# Mutating a minibinder against a HEAT repeat protein

The target is a HEAT repeat domain-containing protein from Actinomycetes.

Target sequence: MSDLTQLTRDLIESTHEQDTSRIPDSVRYFIEKVTFSTPEDILSAVHEVLADDWMAMPVWARNLAYRLVCLQRPDDAEVLREAAADLFSFGPDWDEVAEELRARATQLEN

Starting binder sequence: HKIAKKFKKLVKEFYKQKGSIDPIEAKQIYVVLLFLGELIEKLEKEGTPEMYEKVYIALDRFKVIFPPSLQVLVDEVIEEVVREGN

In silico complex, binder last:
Amino acid sequence: MSDLTQLTRDLIESTHEQDTSRIPDSVRYFIEKVTFSTPEDILSAVHEVLADDWMAMPVWARNLAYRLVCLQRPDDAEVLREAAADLFSFGPDWDEVAEELRARATQLEN
Amino acid sequence: HKIAKKFKKLVKEFYKQKGSIDPIEAKQIYVVLLFLGELIEKLEKEGTPEMYEKVYIALDRFKVIFPPSLQVLVDEVIEEVVREGN
Repeated sequence: MSDLTQLTRDLIESTHEQDTSRIPDSVRYFIEKVTFSTPEDILSAVHEVLADDWMAMPVWARNLAYRLVCLQRPDDAEVLREAAADLFSFGPDWDEVAEELRARATQLEN
Repeated sequence: HKIAKKFKKLVKEFYKQKGSIDPIEAKQIYVVLLFLGELIEKLEKEGTPEMYEKVYIALDRFKVIFPPSLQVLVDEVIEEVVREGN
């Protein structure tokens, strides 16, 4: 189990405890780790957490993880499709962004 | 201290625009700004080449999540970090 996977689980646990005045330690640790992790480690952590409970990860954190992976692997069609699928679950306000990723993935495959 | 001044300008502008930003994006920016603020405070205390590089990497990595108007201000913070780190 990677350090990022454990920090992601810690973030999930802290989401049930709302602290509004400062950055919770779990959030700070997650952000710091995801900032300096490889796309492979980020994806592995997301996949492991979602396999346990696909709804556990906060939307903002899951979306941020996918945005960082796409930034670092902009030509990986499989990554772009996975990110697009996640965005389509957010509702219509995000559909245009999701479609741009899907269209780019299709171009890369051709 | 110039880095902190530029960063505070970014934070002030974020709060002015917060209501017009998508709630999920605003949450991401808020959390990232708190993290960057802590890194910049550490940079002011330690001032090592490693801290300048760490702050630069974090700013550069997260620039894309900001709306274009805020990205201009992120670039100003990056420029100051580069200038002081050299």

Every structure and every effect on binding below is computed from a prediction of the complex, not measured.

Mutant 1. The binder with isoleucine in place of Glu25, glutamine in place of Phe35 and lysine in place of Arg61 is predicted to grip the target less tightly than the starting design, which remains the reference. Originally, Glu25 rests on target Trp94, Phe35 covers target Ile31 and Glu32, and Arg61 hydrogen-bonds to the backbone of target Thr35. The mutant cannot be placed reliably, and no single mutation can be blamed.

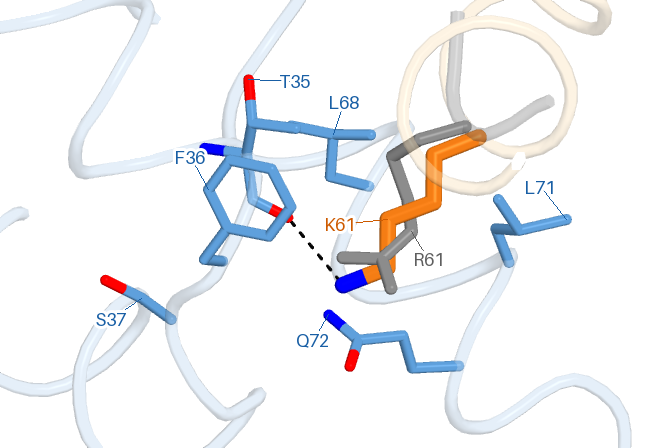
Lysine in place of binder Arg61 near target Thr35 and Leu71, with the old side chain gray, the new one orange and target residues blue. Each close-up shows one of several predicted models, with close polar atoms joined by dashes; only those that persist from model to model count as bonds in the text.

Mutant 2. Lysine in place of Gln28, asparagine in place of Phe35 and phenylalanine in place of Ile57, versus the reference: a large predicted advantage to the reference. There, binder Gln28 hydrogen-bonds to target Asn63, Arg67 and the Trp60 backbone, while binder Ile57 leans on target Phe36. No dependable pose emerges. Lysine may be unwelcome beside the target's positive Arg67, and asparagine offers little nonpolar surface, but their effects are not separated.

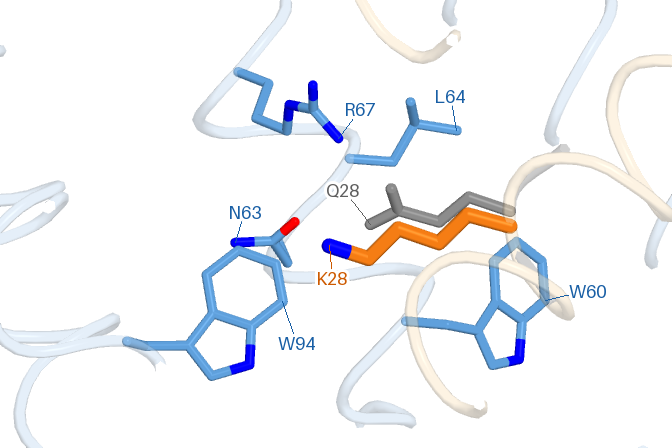
Lysine in place of binder Gln28, overlaid on the reference pose near target Trp60, Asn63 and Arg67.

Mutant 3. The binder bearing glycine in place of Asp22 is expected to engage the target about as tightly as the reference does, and is not kept. This loop aspartate touches target Trp94 but lies near the like charge of target Asp93. Glycine makes no lasting contact, so lost packing and relieved repulsion may cancel.

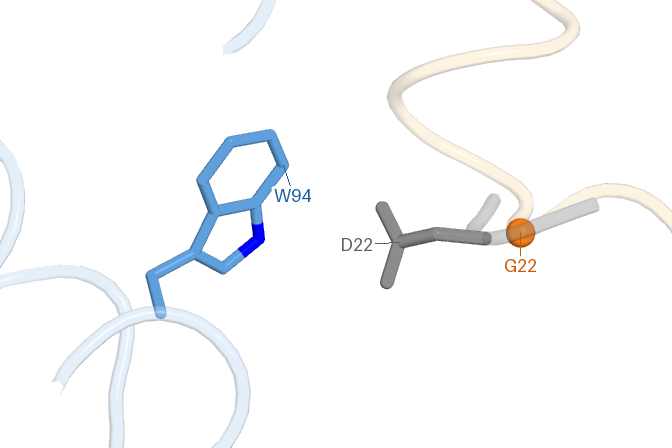
Glycine in place of binder Asp22, beside target Trp94.

Mutant 4. With leucine in place of Glu25, isoleucine in place of Lys54 and leucine in place of Ile65, the computed binding outlook is negative, and the reference stands. Binder Lys54 normally forms a salt bridge with target Glu32 and lies against target Phe36, while binder Ile65 meets target Arg67. Isoleucine cannot keep that bridge, a plausible cost, although the mutant's pose is uncertain and the other mutations may contribute.

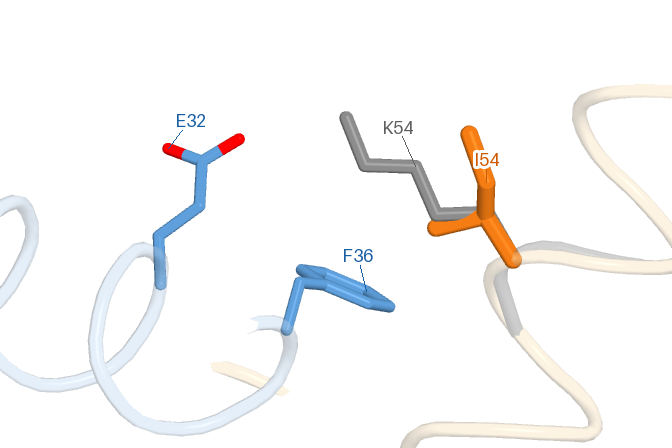
Isoleucine in place of binder Lys54, overlaid on the reference pose near target Glu32 and Phe36.

Mutant 5. The form with tyrosine in place of Gln28 and asparagine in place of Arg61 is modelled as gripping less tightly, and is set aside. Both original binder residues hydrogen-bond to the target's backbone. A bulky ring and a shortened side chain may miss those partners, but there is no trustworthy pose to confirm it.

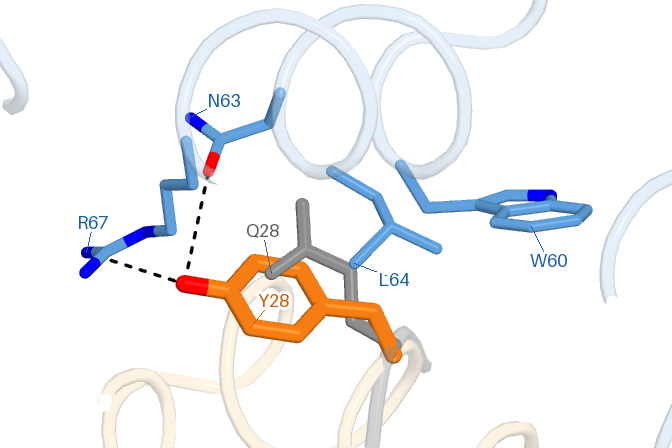
Tyrosine in place of binder Gln28, near target Trp60, Asn63, Leu64 and Arg67.

Mutant 6. Leucine in place of Asp22, versus the reference: the predicted advantage goes to the reference. Like glycine, leucine removes the negative charge near target Asp93, yet this mutant has no well-defined position on the target. The contrast suggests that a large hydrophobic side chain suits this binder loop poorly.

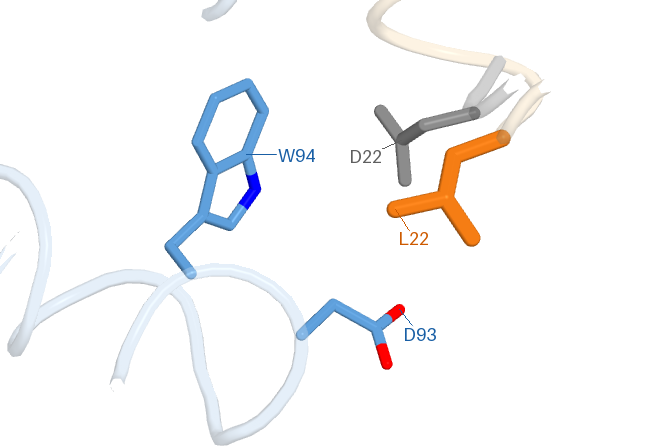
Leucine in place of binder Asp22, beside target Asp93 and Trp94.

Mutant 7. The binder bearing tryptophan in place of Ile24 and alanine in place of Gln28 is predicted to engage less tightly than the reference, and is dropped. Binder Ile24 nestles among target Val59, Trp60, Phe90 and Trp94. Tryptophan might crowd that patch, and alanine cannot supply glutamine's side-chain hydrogen bonds. Without a reliable pose, either explanation remains open.

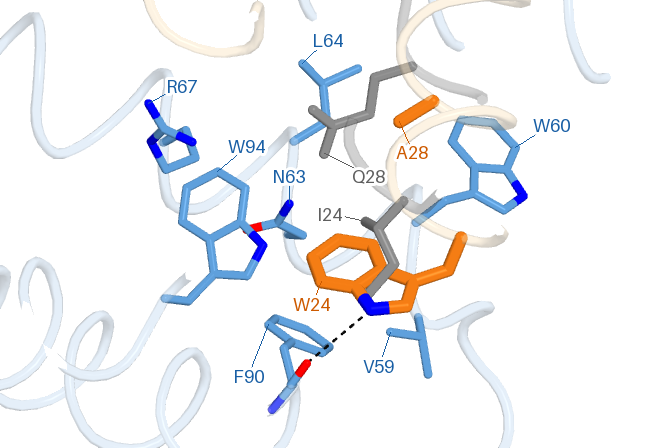
Tryptophan in place of binder Ile24 and alanine in place of Gln28, near target Trp60, Asn63, Phe90 and Trp94.

Mutant 8. For leucine in place of Phe62, the computed binding outlook is strongly positive, and this mutant becomes the reference. The phenylalanine, on the binder's third helix, contacts target Ile31, Thr35, Leu64 and Leu68, whereas leucine retains only Thr35. Binder Ile24 also loses touch with target Trp60, and binder Gln28 loses its hydrogen bond to target Arg67. These losses do not explain the gain; perhaps the smaller side chain lets the helix settle with less strain.

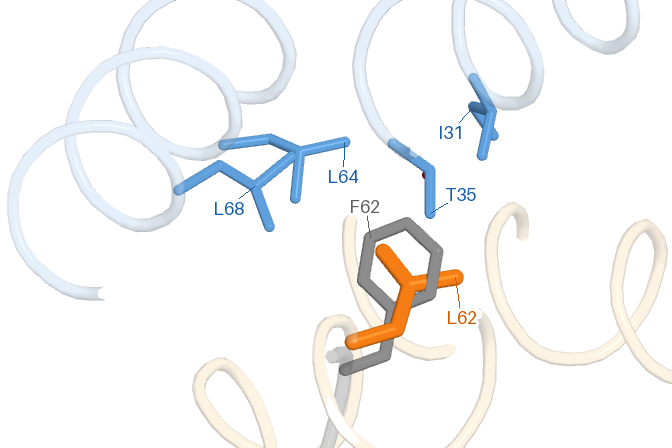
Leucine in place of binder Phe62, among target Ile31, Thr35, Leu64 and Leu68.

Mutant 9. The form with lysine in place of Ile24 is expected to grip about as tightly as the new reference, and is not adopted. Packing against target Val59, Phe90 and Trp94 gives way to a hydrogen bond with the Phe90 backbone, and binder Asp22 leaves target Trp94. Position 24 apparently can trade nonpolar contact for a polar one.

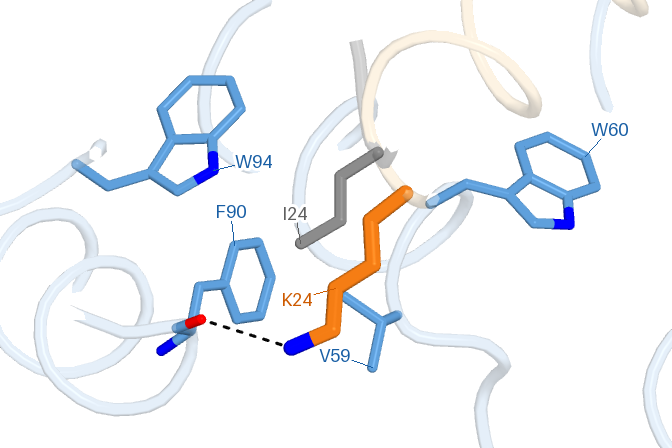
Lysine in place of binder Ile24, near target Val59, Phe90 and Trp94.

Mutant 10. Asparagine in place of Ala58 and phenylalanine in place of Arg61, versus the reference: the reference keeps a wide predicted lead. Binder Ala58 only grazes target Thr35 and Phe36, while binder Arg61 bonds to the Thr35 backbone and rests on target Leu71. A phenyl ring cannot donate that hydrogen bond, and asparagine may bury an unpaired polar group. The mutant yields no credible pose to distinguish these possibilities.

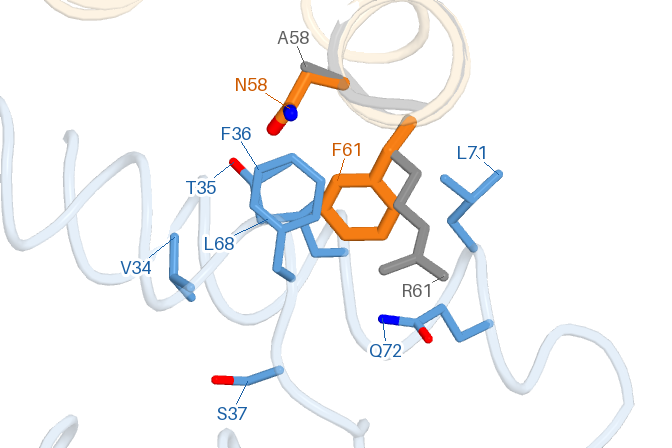
Asparagine in place of binder Ala58 and phenylalanine in place of Arg61, overlaid on the reference pose near target Thr35, Phe36 and Leu71.

Mutant 11. The binder bearing phenylalanine in place of Gln28 is modelled as engaging less tightly than the reference, and is discarded. The ring lies against target Trp60 and Leu64 but gives up the hydrogen bonds to target Asn63 and the Trp60 backbone. Binder Asp22 and Ile24 lose target Trp94, and Ile24 also loses target Val59, although binder Arg61 gains a hydrogen bond to target Gln72. This isolated mutation suggests that glutamine's amide matters here, consistent with the earlier mutants carrying lysine, tyrosine or alanine.

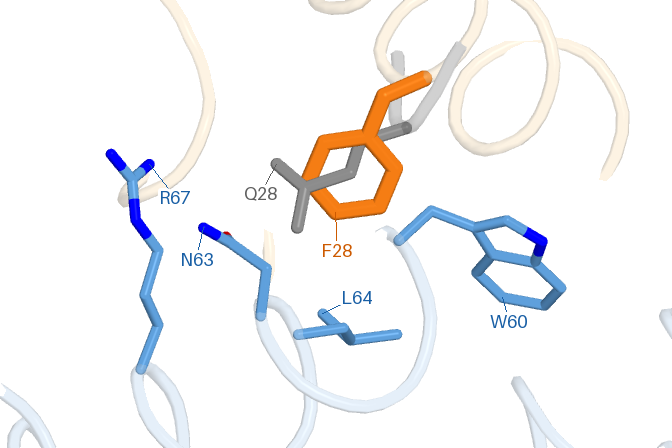
Phenylalanine in place of binder Gln28, near target Trp60, Asn63 and Leu64.

Mutant 12. With alanine in place of Ile24 and valine in place of Leu34, the predicted binding outlook is neutral, so neither is kept. Alanine touches target Asp93 and Trp94 and makes a backbone hydrogen bond to Asp93. Valine preserves leucine's contact with target Ile23, which binder Val31 now also reaches, and binder Asp22 shifts from target Trp94 to Asp93. The rearranged contacts seem to compensate for the smaller side chains.

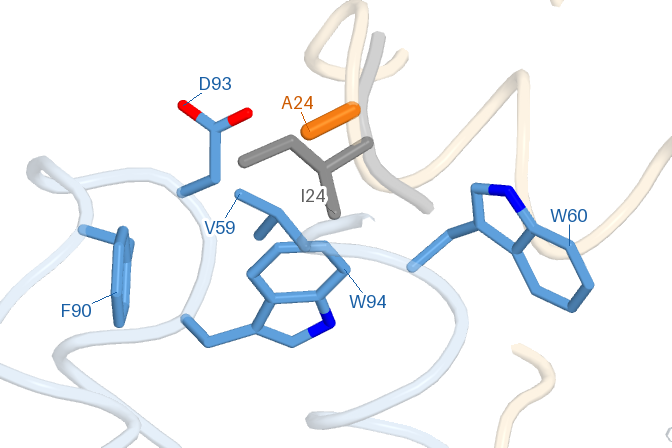
Alanine in place of binder Ile24, near target Phe90, Asp93 and Trp94.

Mutant 13. The form with leucine in place of Ala58 is predicted to grip about as tightly as the reference, which stays. Leucine makes fuller contact with target Thr35 and Phe36, while binder Lys54 and Leu62 gain packing against target Glu32 and Ile31, respectively. However, binder Val31 parts from target Val27 and Ile31, so gains on one helix may be offset on the other.

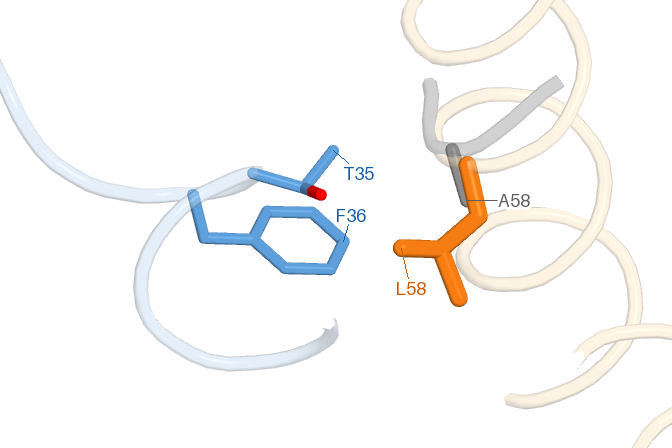
Leucine in place of binder Ala58, beside target Thr35 and Phe36.

Mutant 14. Glutamine in place of Tyr30, versus the reference: a tie in computed binding, leaving the reference unchanged. The tyrosine, on the binder's second helix, has no persistent target contact, and glutamine merely brushes target Thr20. This position probably lies too far out to contribute much.

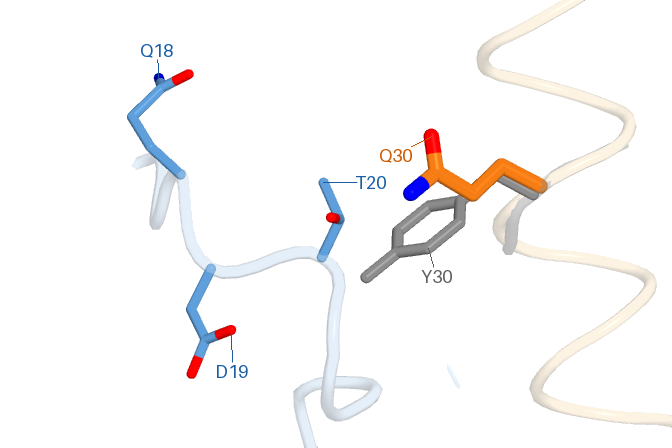
Glutamine in place of binder Tyr30, near target Gln18, Asp19 and Thr20.

Mutant 15. The binder bearing glutamate in place of Ile24, lysine in place of Tyr30 and phenylalanine in place of Val31 is expected to engage more tightly, and becomes the reference. Glu24 keeps only target Phe90 from isoleucine's contacts, Lys30 skims target Thr20, and binder Asp22 loses target Trp94. Phe31 retains valine's contacts with target Val27 and Trp60, but not Ile31. An aromatic ring beside that tryptophan is a plausible benefit, though no mutant tests it alone.

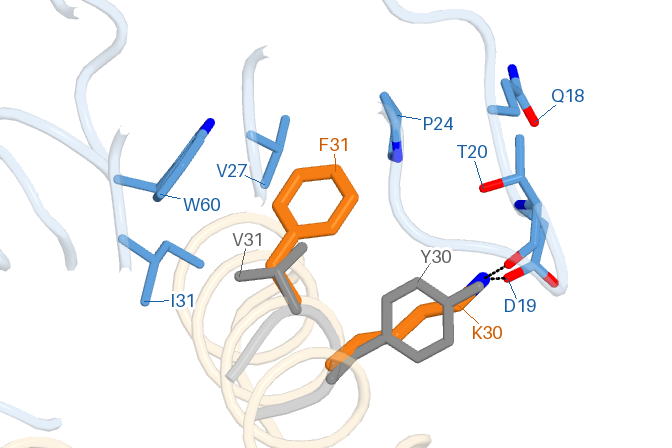
Phenylalanine in place of binder Val31 and lysine in place of Tyr30, near target Thr20, Val27 and Trp60.

Mutant 16. For glycine in place of Asp22 and glutamine in place of Glu25, the modelled binding outlook is positive, and both are carried forward. In the reference, Asp22 hardly reaches target Phe90 and Asp93, while Glu25 touches and hydrogen-bonds to target Trp94 but sits near the negative Asp93. Gly22 makes little contact. Gln25 still rests on Trp94, and both it and binder Glu24 gain backbone hydrogen bonds to target Asp93. Reduced repulsion may let this segment settle closer. Glycine alone is neutral in mutant 3, but on a different background, so the credit stays with the pair.

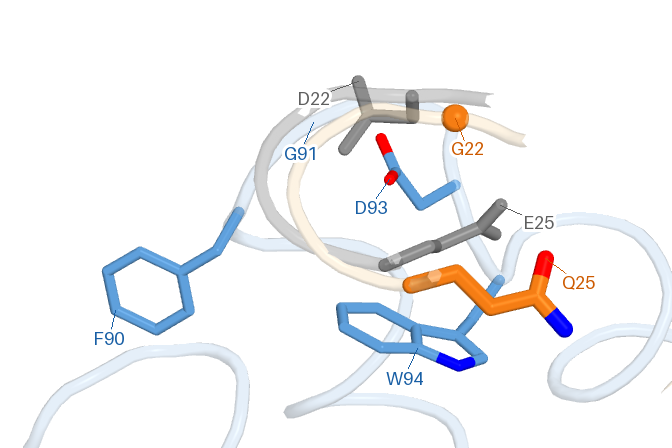
Glutamine in place of binder Glu25 and glycine in place of Asp22, near target Phe90, Asp93 and Trp94.

Mutant 16 is the best design overall, carrying Gly22, Glu24, Gln25, Lys30, Phe31 and Leu62. Its predicted binding is far better than that of the starting design, and its interface is modelled with confidence.

Final binder sequence: HKIAKKFKKLVKEFYKQKGSIGPEQAKQIKFVLLFLGELIEKLEKEGTPEMYEKVYIALDRLKVIFPPSLQVLVDEVIEEVVREGN

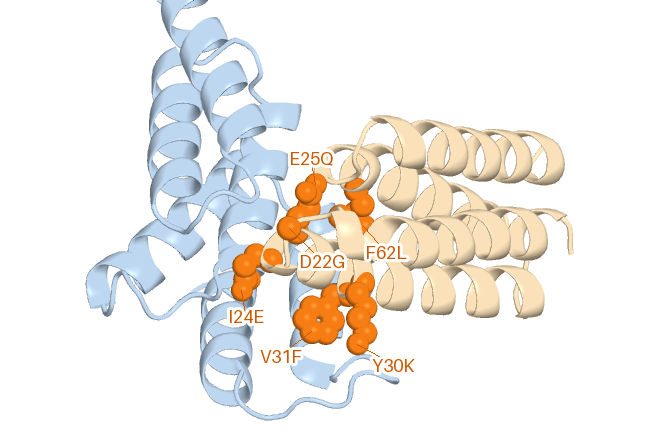
The final complex, with the target pale blue, the binder pale orange and side chains that differ from the start as orange spheres.

For this target, the predictions favor an interface carried by the binder's second and third helices. The clearest preferences come from single mutations: glutamine at position 28, bonding to target Asn63 and the Trp60 backbone, and leucine rather than phenylalanine at 62, beside target Thr35. Near target Asp93 and Trp94, they favor uncharged glycine at 22 together with glutamine at 25. Phenylalanine at 31, against target Val27 and Trp60, belongs to a favored combination, while positions 24 and 30 accept varied side chains.

The best model also retains hydrophobic binder residues Leu34, Phe35, Ile57 and Ile65 against target Ile23, Ile31, Phe36 and Arg67, respectively. Binder Glu38 and Lys54 form salt bridges with target Arg28 and Glu32, and binder Arg61 reaches the target's Thr35 backbone, though none of these is tested alone. The predictions disfavor leucine at 22 and replacing Gln28. Less certainly, because the mutations come in groups, they disfavor hydrophobic residues at 25, polar ones at 35, and losing Lys54 or Arg61. Extra bulk and additional contacts do not by themselves improve predicted binding.